# Designing a minibinder against a Pseudomonas NERD domain-containing protein

Target sequence: MKIIVSGAEQRAFEQQTCEKLQVALSDSWQAYHGVTVQDAKGPMEFDLVMVTHDRVVILELKHWNGQLTSYDGAWFVNGAARGKSVVATKRDQAVRLAALFKTELQPALGYHPFVEAHVVLCGTSSAEHLPASEQRFAHTLDDFLKIRHVESYEAIMGEQPRPFDSERLRPNHPVNLKHFDSFFASFQVSQERALSNEEPEAVSQ

Starting binder sequence: GREEMIAQLEDLVTKFAGFLGDPDGKLHYEVAAGMLDALQNADDDDEIDDEITRLIIKKFQERLKELQ

In silico complex, binder last:
Amino acid sequence: MKIIVSGAEQRAFEQQTCEKLQVALSDSWQAYHGVTVQDAKGPMEFDLVMVTHDRVVILELKHWNGQLTSYDGAWFVNGAARGKSVVATKRDQAVRLAALFKTELQPALGYHPFVEAHVVLCGTSSAEHLPASEQRFAHTLDDFLKIRHVESYEAIMGEQPRPFDSERLRPNHPVNLKHFDSFFASFQVSQERALSNEEPEAVSQ
Amino acid sequence: GREEMIAQLEDLVTKFAGFLGDPDGKLHYEVAAGMLDALQNADDDDEIDDEITRLIIKKFQERLKELQ
Repeated sequence: MKIIVSGAEQRAFEQQTCEKLQVALSDSWQAYHGVTVQDAKGPMEFDLVMVTHDRVVILELKHWNGQLTSYDGAWFVNGAARGKSVVATKRDQAVRLAALFKTELQPALGYHPFVEAHVVLCGTSSAEHLPASEQRFAHTLDDFLKIRHVESYEAIMGEQPRPFDSERLRPNHPVNLKHFDSFFASFQVSQERALSNEEPEAVSQ
Repeated sequence: GREEMIAQLEDLVTKFAGFLGDPDGKLHYEVAAGMLDALQNADDDDEIDDEITRLIIKKFQERLKELQ
């Protein structure tokens, strides 16, 4: 999978996780690392936004070690409160991102892509003690990497969210990827850092 | 600060221990005990959300009144 990196500073575990995703996931998929978008409610920061053959996936990366549990809509690691449910928070942001795609990308794409949020646990924590409703959207990195296989992709991400009567309508079609590139670039302060001349990031160049 | 939250959790753990025969009392005991242990063993760990911790402590204090 090709990963387009924002100029934002990366945490060490994010760089390691991105390298694994880049090597393991389909070369036909593309992701945006460390991006910020904005709507009327304010800024949203995403660790990764992945564009696959059938959807857009918000990926939140958490490097937690030990037992992950929940109580009253909050998540705990080894009894320590970490905040509100990451699944719930990112689900709300997926709705907001989909609304932005409807206004900004639908004229160019001919539709707005399905957006869903998933949490990738990059440490030793797992989702086994979360509510069943959240376990569908939170995965260890090793389990998440199984989406490289067609059968595991459907088991983890669910059925194709819509019919695609033409390959041109798929989110990861090269023409559509150019529109996603422009959309995310419009929010980034670091477009001047493109002076790096990183050819592997520009597969379609 | 965190010292105050530790004192509050110590009191809650002690009091919820009187309700272990109720599944809800047992749940609150276990969550409160876990939170207490985490704060007592925290170095200046900025990954603990003190705002969420205070909200849960307040909810536990209200829940304890309902059990009594």

All structures and binding effects described here were predicted by computation, and none was measured.

## Trial 1: Ala38 to Val

Changing Ala38 to Val, in the binder's second helix, was predicted to weaken binding greatly relative to the starting design, which remained the incumbent, or best design so far. Ala38 had rested against target Ala80, whereas the variant could not be placed reliably on the target. The close fit probably left no room for a branched side chain.

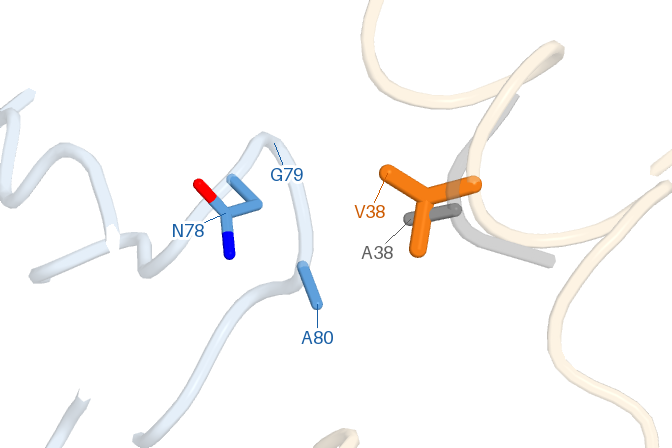
Ala38 to Val near target Asn78, Gly79 and Ala80, with the old side chain gray, the new one orange and target residues blue. Here and below, any dashes link polar atoms that lie close in one sampled model; only those that persist from model to model count as bonds in the text.

## Trial 2: Ile52 to Glu

Replacing Ile52 with Glu in the third helix gave a much poorer predicted binder. Ile52 had covered target Ala81 and Gly83, and with Glu no dependable complex emerged. These small, uncharged target residues probably offered little to compensate for stripping water from a carboxylate.

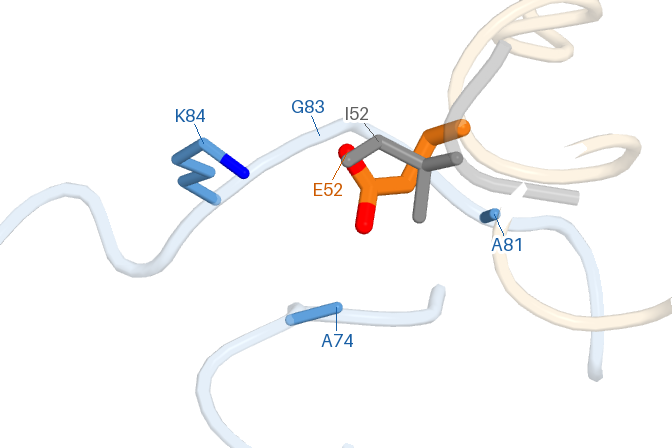
Ile52 to Glu beside target Ala74, Ala81, Gly83 and Lys84.

## Trial 3: Glu47 to Asp

Shortening the loop residue Glu47 to Asp was expected to reduce affinity. Both residues lay against target Arg82 and formed a salt bridge with it, but only Glu47 also made a hydrogen bond to it involving the backbone. Losing that bond may have accounted for the decline in this setting.

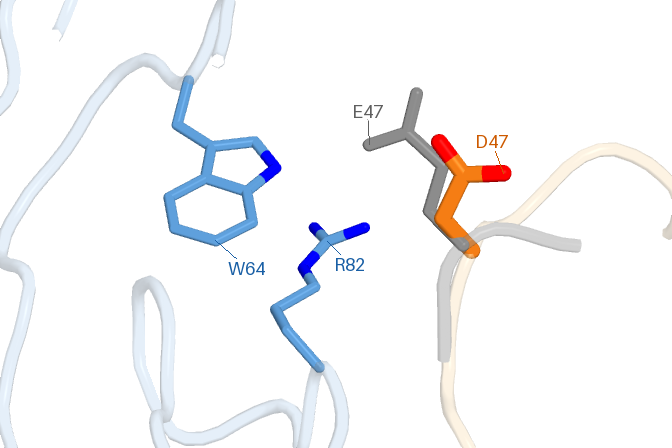
Glu47 to Asp with target Trp64 and Arg82.

## Trial 4: Gly34 to Asn and Thr53 to Ser

The variant combining Gly34 to Asn with Thr53 to Ser scored above the incumbent and replaced it. Before and after, position 34 in the second helix only grazed target Asn78 and Gly79, and position 53 in the third only grazed Ala81. Elsewhere, binder Ile56 gained contact with target Phe76. Slightly adjusted helix packing may have helped, but neither substitution could be credited alone.

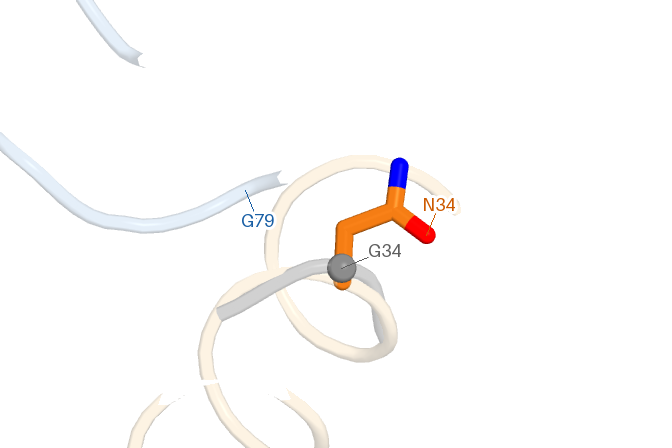
Gly34 to Asn next to target Gly79.

## Trial 5: Asp46 to Met, Ile48 to Asp and Asp49 to Ile

Together, the loop substitutions Asp46 to Met, Ile48 to Asp and Asp49 to Ile were predicted to weaken binding severely. Asp46 had no lasting target contact, but Ile48 had leaned on target Ala80. Asp49 had touched Arg82 and Gly83 while forming a backbone-to-backbone hydrogen bond with Ala81. The variant's binding mode was uncertain, perhaps because rearranging charged and nonpolar groups disturbed the loop's fit along this target strand.

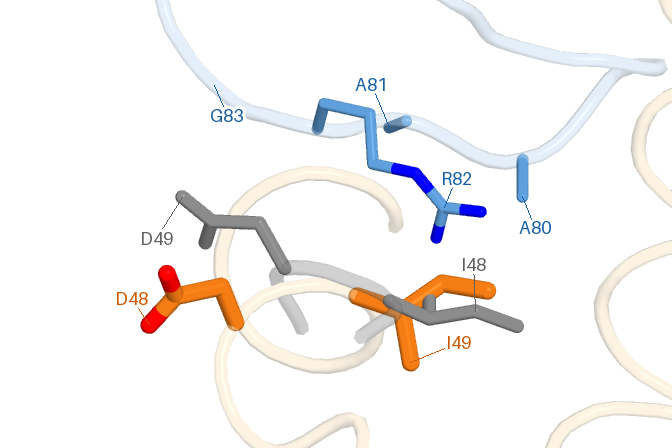
Asp49 to Ile and Ile48 to Asp, overlaid on the earlier pose beside target Ala80, Ala81, Arg82 and Gly83.

## Trial 6: Met35 to Phe and Arg63 to Tyr

With Met35 changed to Phe and Arg63 to Tyr, the design was predicted to bind far worse. In the second helix, Phe35 kept methionine's contact with target Phe76 and also reached Ala80 and Ala81. In the third, Arg63 had only brushed target Tyr71, whereas Tyr63 lay against Tyr71 and Asp72 and hydrogen-bonded to the latter. Binder Ile52 and Ile56 both gained target Ala74, while binder Asp49 lost Gly83. The richer contacts did not explain the result, although the rigid rings may have strained the fit.

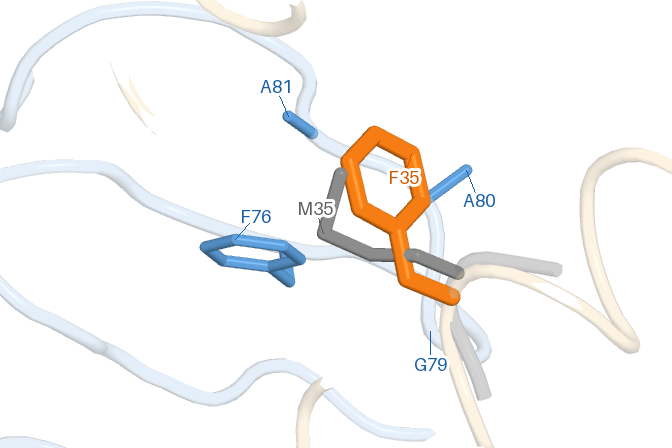
Met35 to Phe among target Phe76, Gly79, Ala80 and Ala81.

## Trial 7: Ala38 to Phe and Lys59 to Ser

Pairing Ala38 to Phe with Lys59 to Ser produced a far poorer predicted binder. In the incumbent, Ala38 sat against target Gly79 and Ala80, and Lys59 in the third helix touched target Asp72. No trustworthy arrangement was found for the variant. Crowding at position 38 would agree with trial 1, though removing a positive charge near Asp72 could also have contributed.

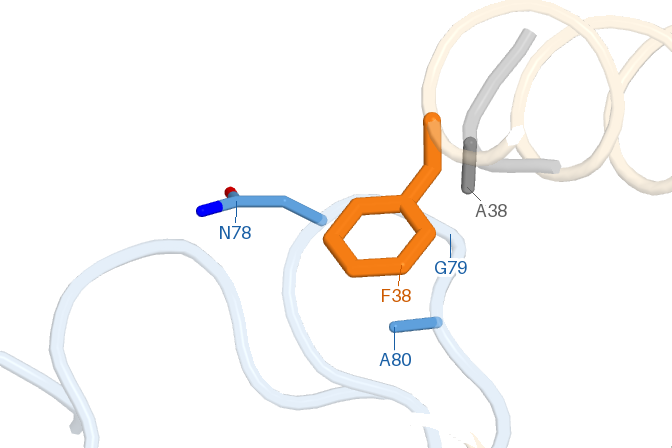
Ala38 to Phe facing target Asn78, Gly79 and Ala80.

## Trial 8: Met35 to His

The single substitution Met35 to His was expected to reduce affinity sharply. His35 still touched target Phe76 and added a hydrogen bond to the backbone of Gly79, while binder Lys59 gained contact with target Tyr71. The new bond apparently did not make up for replacing a flexible, nonpolar chain with a polar ring. As in trial 6, methionine may simply have fitted the space better.

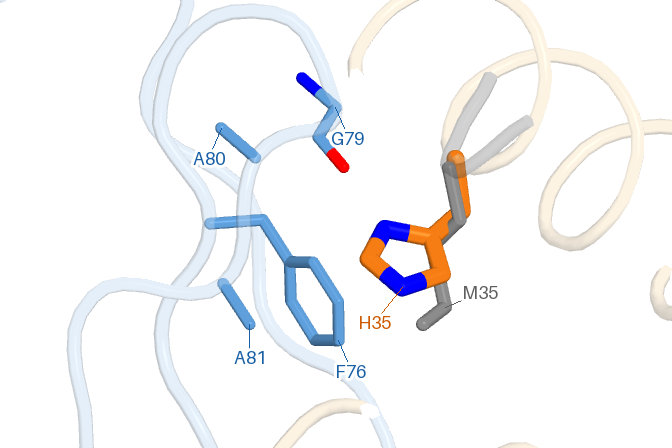
Met35 to His with target Phe76, Gly79, Ala80 and Ala81.

## Trial 9: Ile52 to Glu

Ile52 to Glu, now made in the design carrying Asn34 and Ser53, scored far below the incumbent. Once again, isoleucine's packing against target Ala81 and Gly83 gave way to an uncertain complex. The repeat supported the inference that this patch disfavored an acidic side chain.

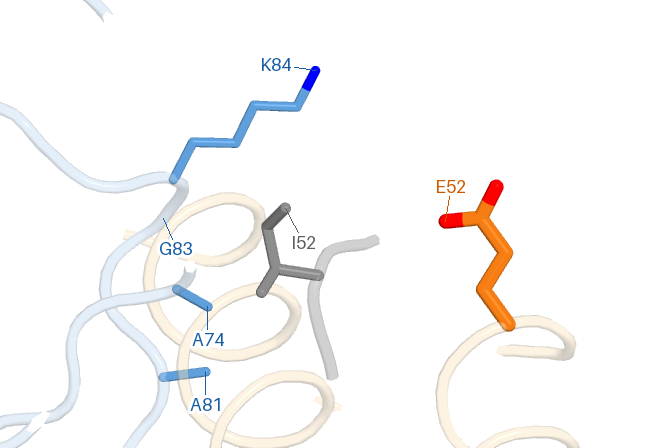
Ile52 to Glu, superimposed on the earlier pose near target Ala74, Ala81, Gly83 and Lys84.

## Trial 10: Ile48 to Glu

Exchanging Ile48 for Glu was predicted to weaken binding greatly. The loop gave up its nonpolar partner for target Ala80, and the model could not settle on a bound position. An alanine methyl group cannot pair with a charge, which suggested that Asp48 alone might have been enough to cause the decline in trial 5.

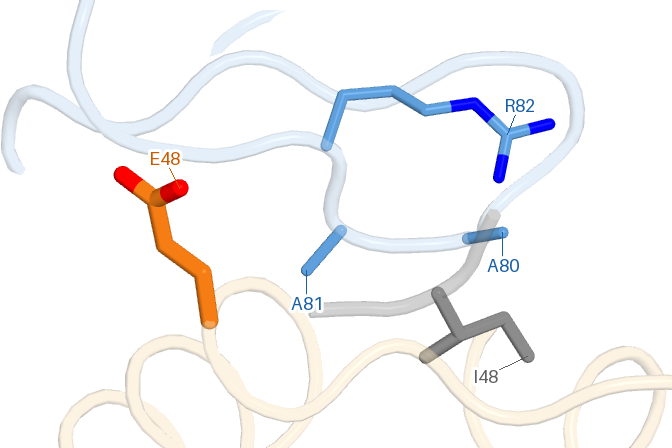
Ile48 to Glu, overlaid on the earlier pose with target Ala80, Ala81 and Arg82.

## Trial 11: Asp49 to Asn

Converting Asp49 to Asn was expected to enhance affinity, and the variant became the incumbent. Asn49 preserved the backbone hydrogen bond with target Ala81 and the contact with Arg82, though not that with Gly83. Binder Lys59 also gained contact with target Tyr71. A neutral amide of similar shape may have eased repulsion within this very acidic loop, or been less costly to shield from water.

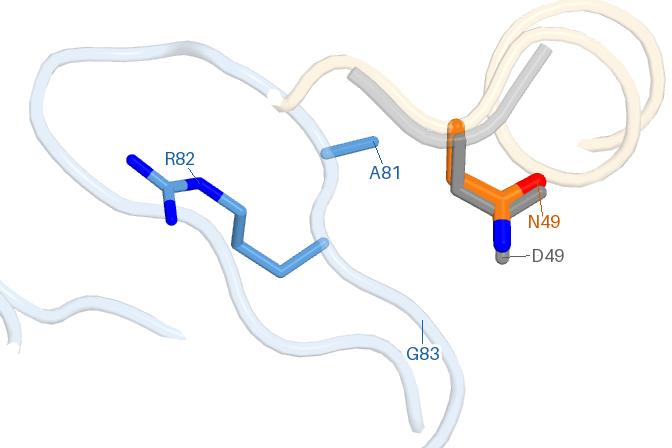
Asp49 to Asn alongside target Ala81, Arg82 and Gly83.

## Trial 12: Leu55 to Met

Changing Leu55 to Met in the third helix gave a much poorer predicted binder. Neither residue made persistent contact with the target, so the contacts offered no explanation. Leucine may have helped hold the binder's helices in place.

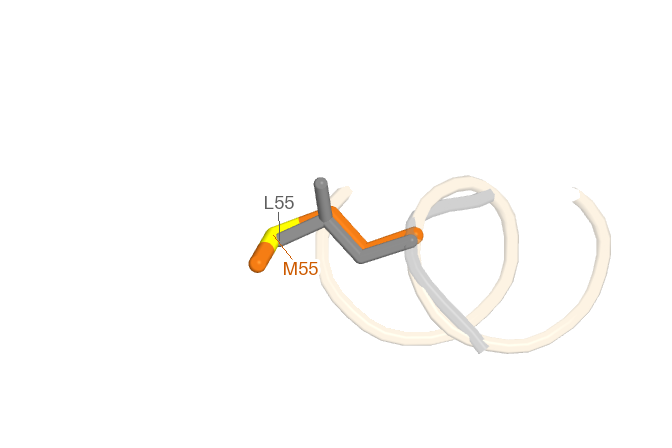
Leu55 to Met, with no target residue close enough to be drawn.

## Trial 13: Phe19 to Tyr, Leu36 to Ala and Ile52 to Val

A variant with Phe19 to Tyr, Leu36 to Ala and Ile52 to Val was predicted to bind far worse. Phe19, in a loop, and Leu36, in the second helix, had not steadily engaged the target, while Ile52 had covered target Ala81 and Gly83. The variant had no convincing placement. Either a smaller side chain at position 52 or disturbed packing within the binder could have been responsible.

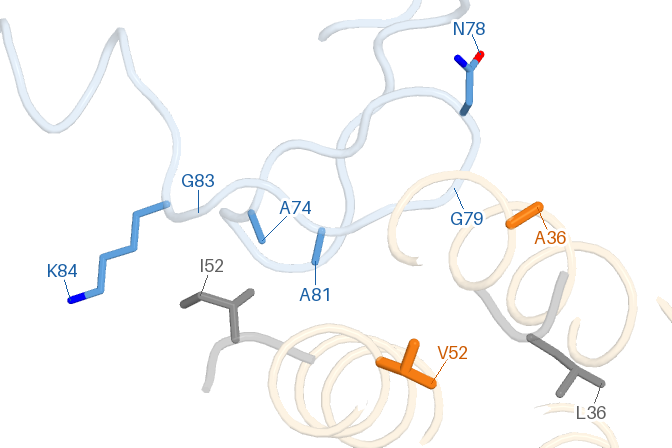
Ile52 to Val and Leu36 to Ala, laid over the earlier pose with target Ala74, Asn78, Gly79, Ala81, Gly83 and Lys84.

## Trial 14: Leu36 to Ala

On its own, Leu36 to Ala scored far below the incumbent. Although Leu36 had no regular target partner, trimming it left the complex poorly defined. It probably supported the helix that presented Met35 and Ala38. This substitution was sufficient to account for trial 13, leaving the effects of Tyr19 and Val52 unresolved.

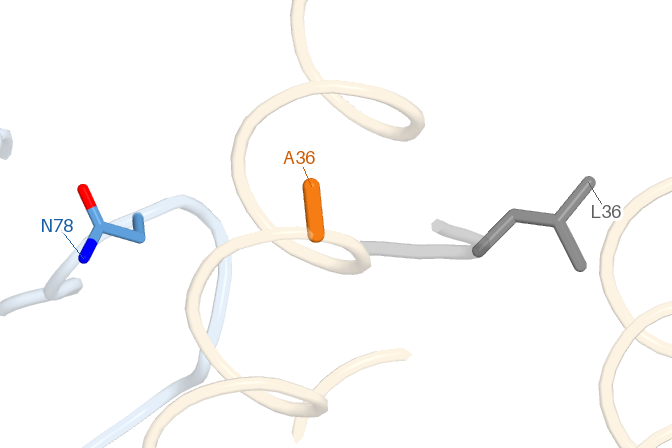
Leu36 to Ala, superimposed on the earlier pose near target Asn78.

## Trial 15: Gly18 to Pro, Glu47 to Asp and Phe60 to Leu

Introducing Gly18 to Pro, Glu47 to Asp and Phe60 to Leu was predicted to strengthen binding, and all three passed into the new incumbent. Position 18 stayed clear of the target, though proline may have stiffened its loop. Asp47 kept the packing and salt bridge with target Arg82 but again lacked the backbone hydrogen bond. Leu60, in the third helix, touched target Tyr71 as Phe60 had. Binder Leu27 gained Tyr71 and Ile56 gained target Ala74, while Lys59 lost Tyr71.

Because Asp47 alone had scored below the incumbent in trial 3, the gain plausibly came from the other substitutions or the changed background. The smaller Leu60 may have allowed closer packing around Tyr71, but this was not tested separately.

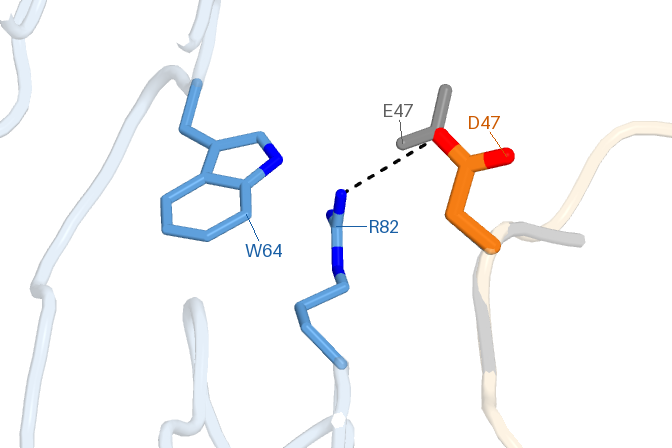
Glu47 to Asp near target Trp64 and Arg82.

## Trial 16: Ala38 to Ile

Enlarging Ala38 to Ile was expected to reduce affinity greatly. Alanine's contact with target Ala80 was replaced by no reliable binding arrangement. Val, Phe and Ile had now all appeared here in much poorer predicted binders, pointing to limited space.

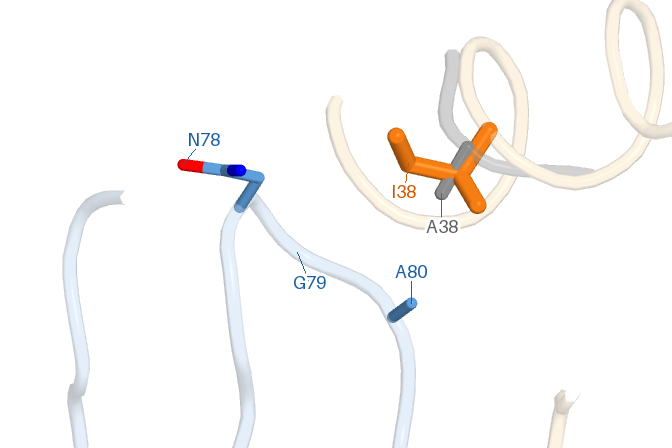
Ala38 to Ile opposite target Asn78, Gly79 and Ala80.

## Trial 17: Leu27 to Val, Met35 to His and Lys59 to Arg

The combination of Leu27 to Val, Met35 to His and Lys59 to Arg was predicted to bind worse. Val27, in the second helix, still touched target Tyr71, and Arg59 preserved lysine's packing and salt bridge with target Asp72. His35 lost target Phe76, instead meeting Ala80 and Ala81 and hydrogen-bonding to the Gly79 backbone. Trial 8 made histidine the likeliest cause, although the other substitutions were not isolated.

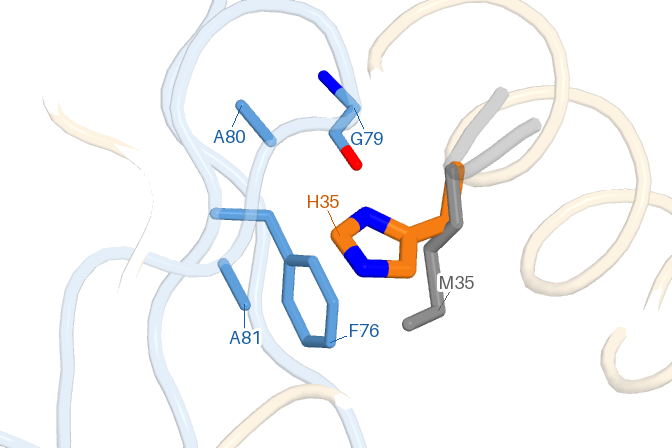
Met35 to His beside target Phe76, Gly79, Ala80 and Ala81.

## The resulting design and what the predictions favored

The best design came from trial 15 and carried Pro18, Asn34, Asp47, Asn49, Ser53 and Leu60. It was a far better predicted binder than the starting design, with a confidently modelled interface.

Final binder sequence: GREEMIAQLEDLVTKFAPFLGDPDGKLHYEVAANMLDALQNADDDDDINDEISRLIIKKLQERLKELQ

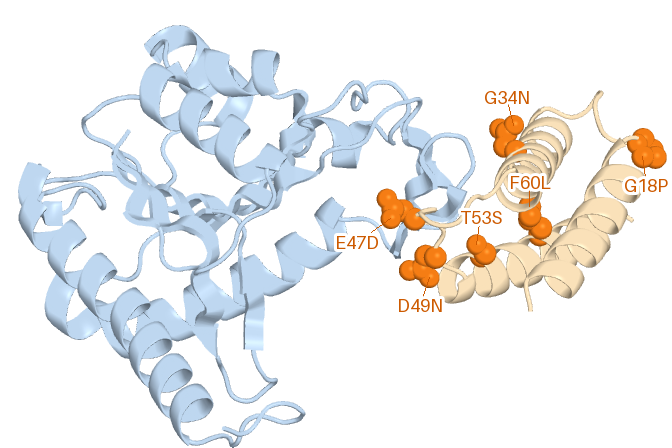
The final complex, with the target pale blue, the binder pale orange and side chains that differ from the start shown as orange spheres.

The predictions favored largely nonpolar coverage of the target's strands. Binder Leu27, Val31, Ile56 and Leu60 surrounded target Tyr71, with His28 adding a hydrogen bond, and Ile56 also reached Ala74 and Phe76. Flexible Met35 suited target Phe76. Against the small target residues Ala80, Ala81 and Gly83, the preferred binder residues were a compact Ala38 and hydrophobic Ile48 and Ile52.

Polar interactions completed the modelled interface: an acid at binder position 47 paired with target Arg82, and Lys59 paired with target Asp72. Neutral Asn was favored over Asp at position 49, whose backbone bonded to target Ala81.

The predictions argued against larger residues at binder position 38, acids at 48 or 52, and histidine, or possibly any ring, at 35. They also favored keeping Leu36 and Leu55, even though neither steadily touched the target.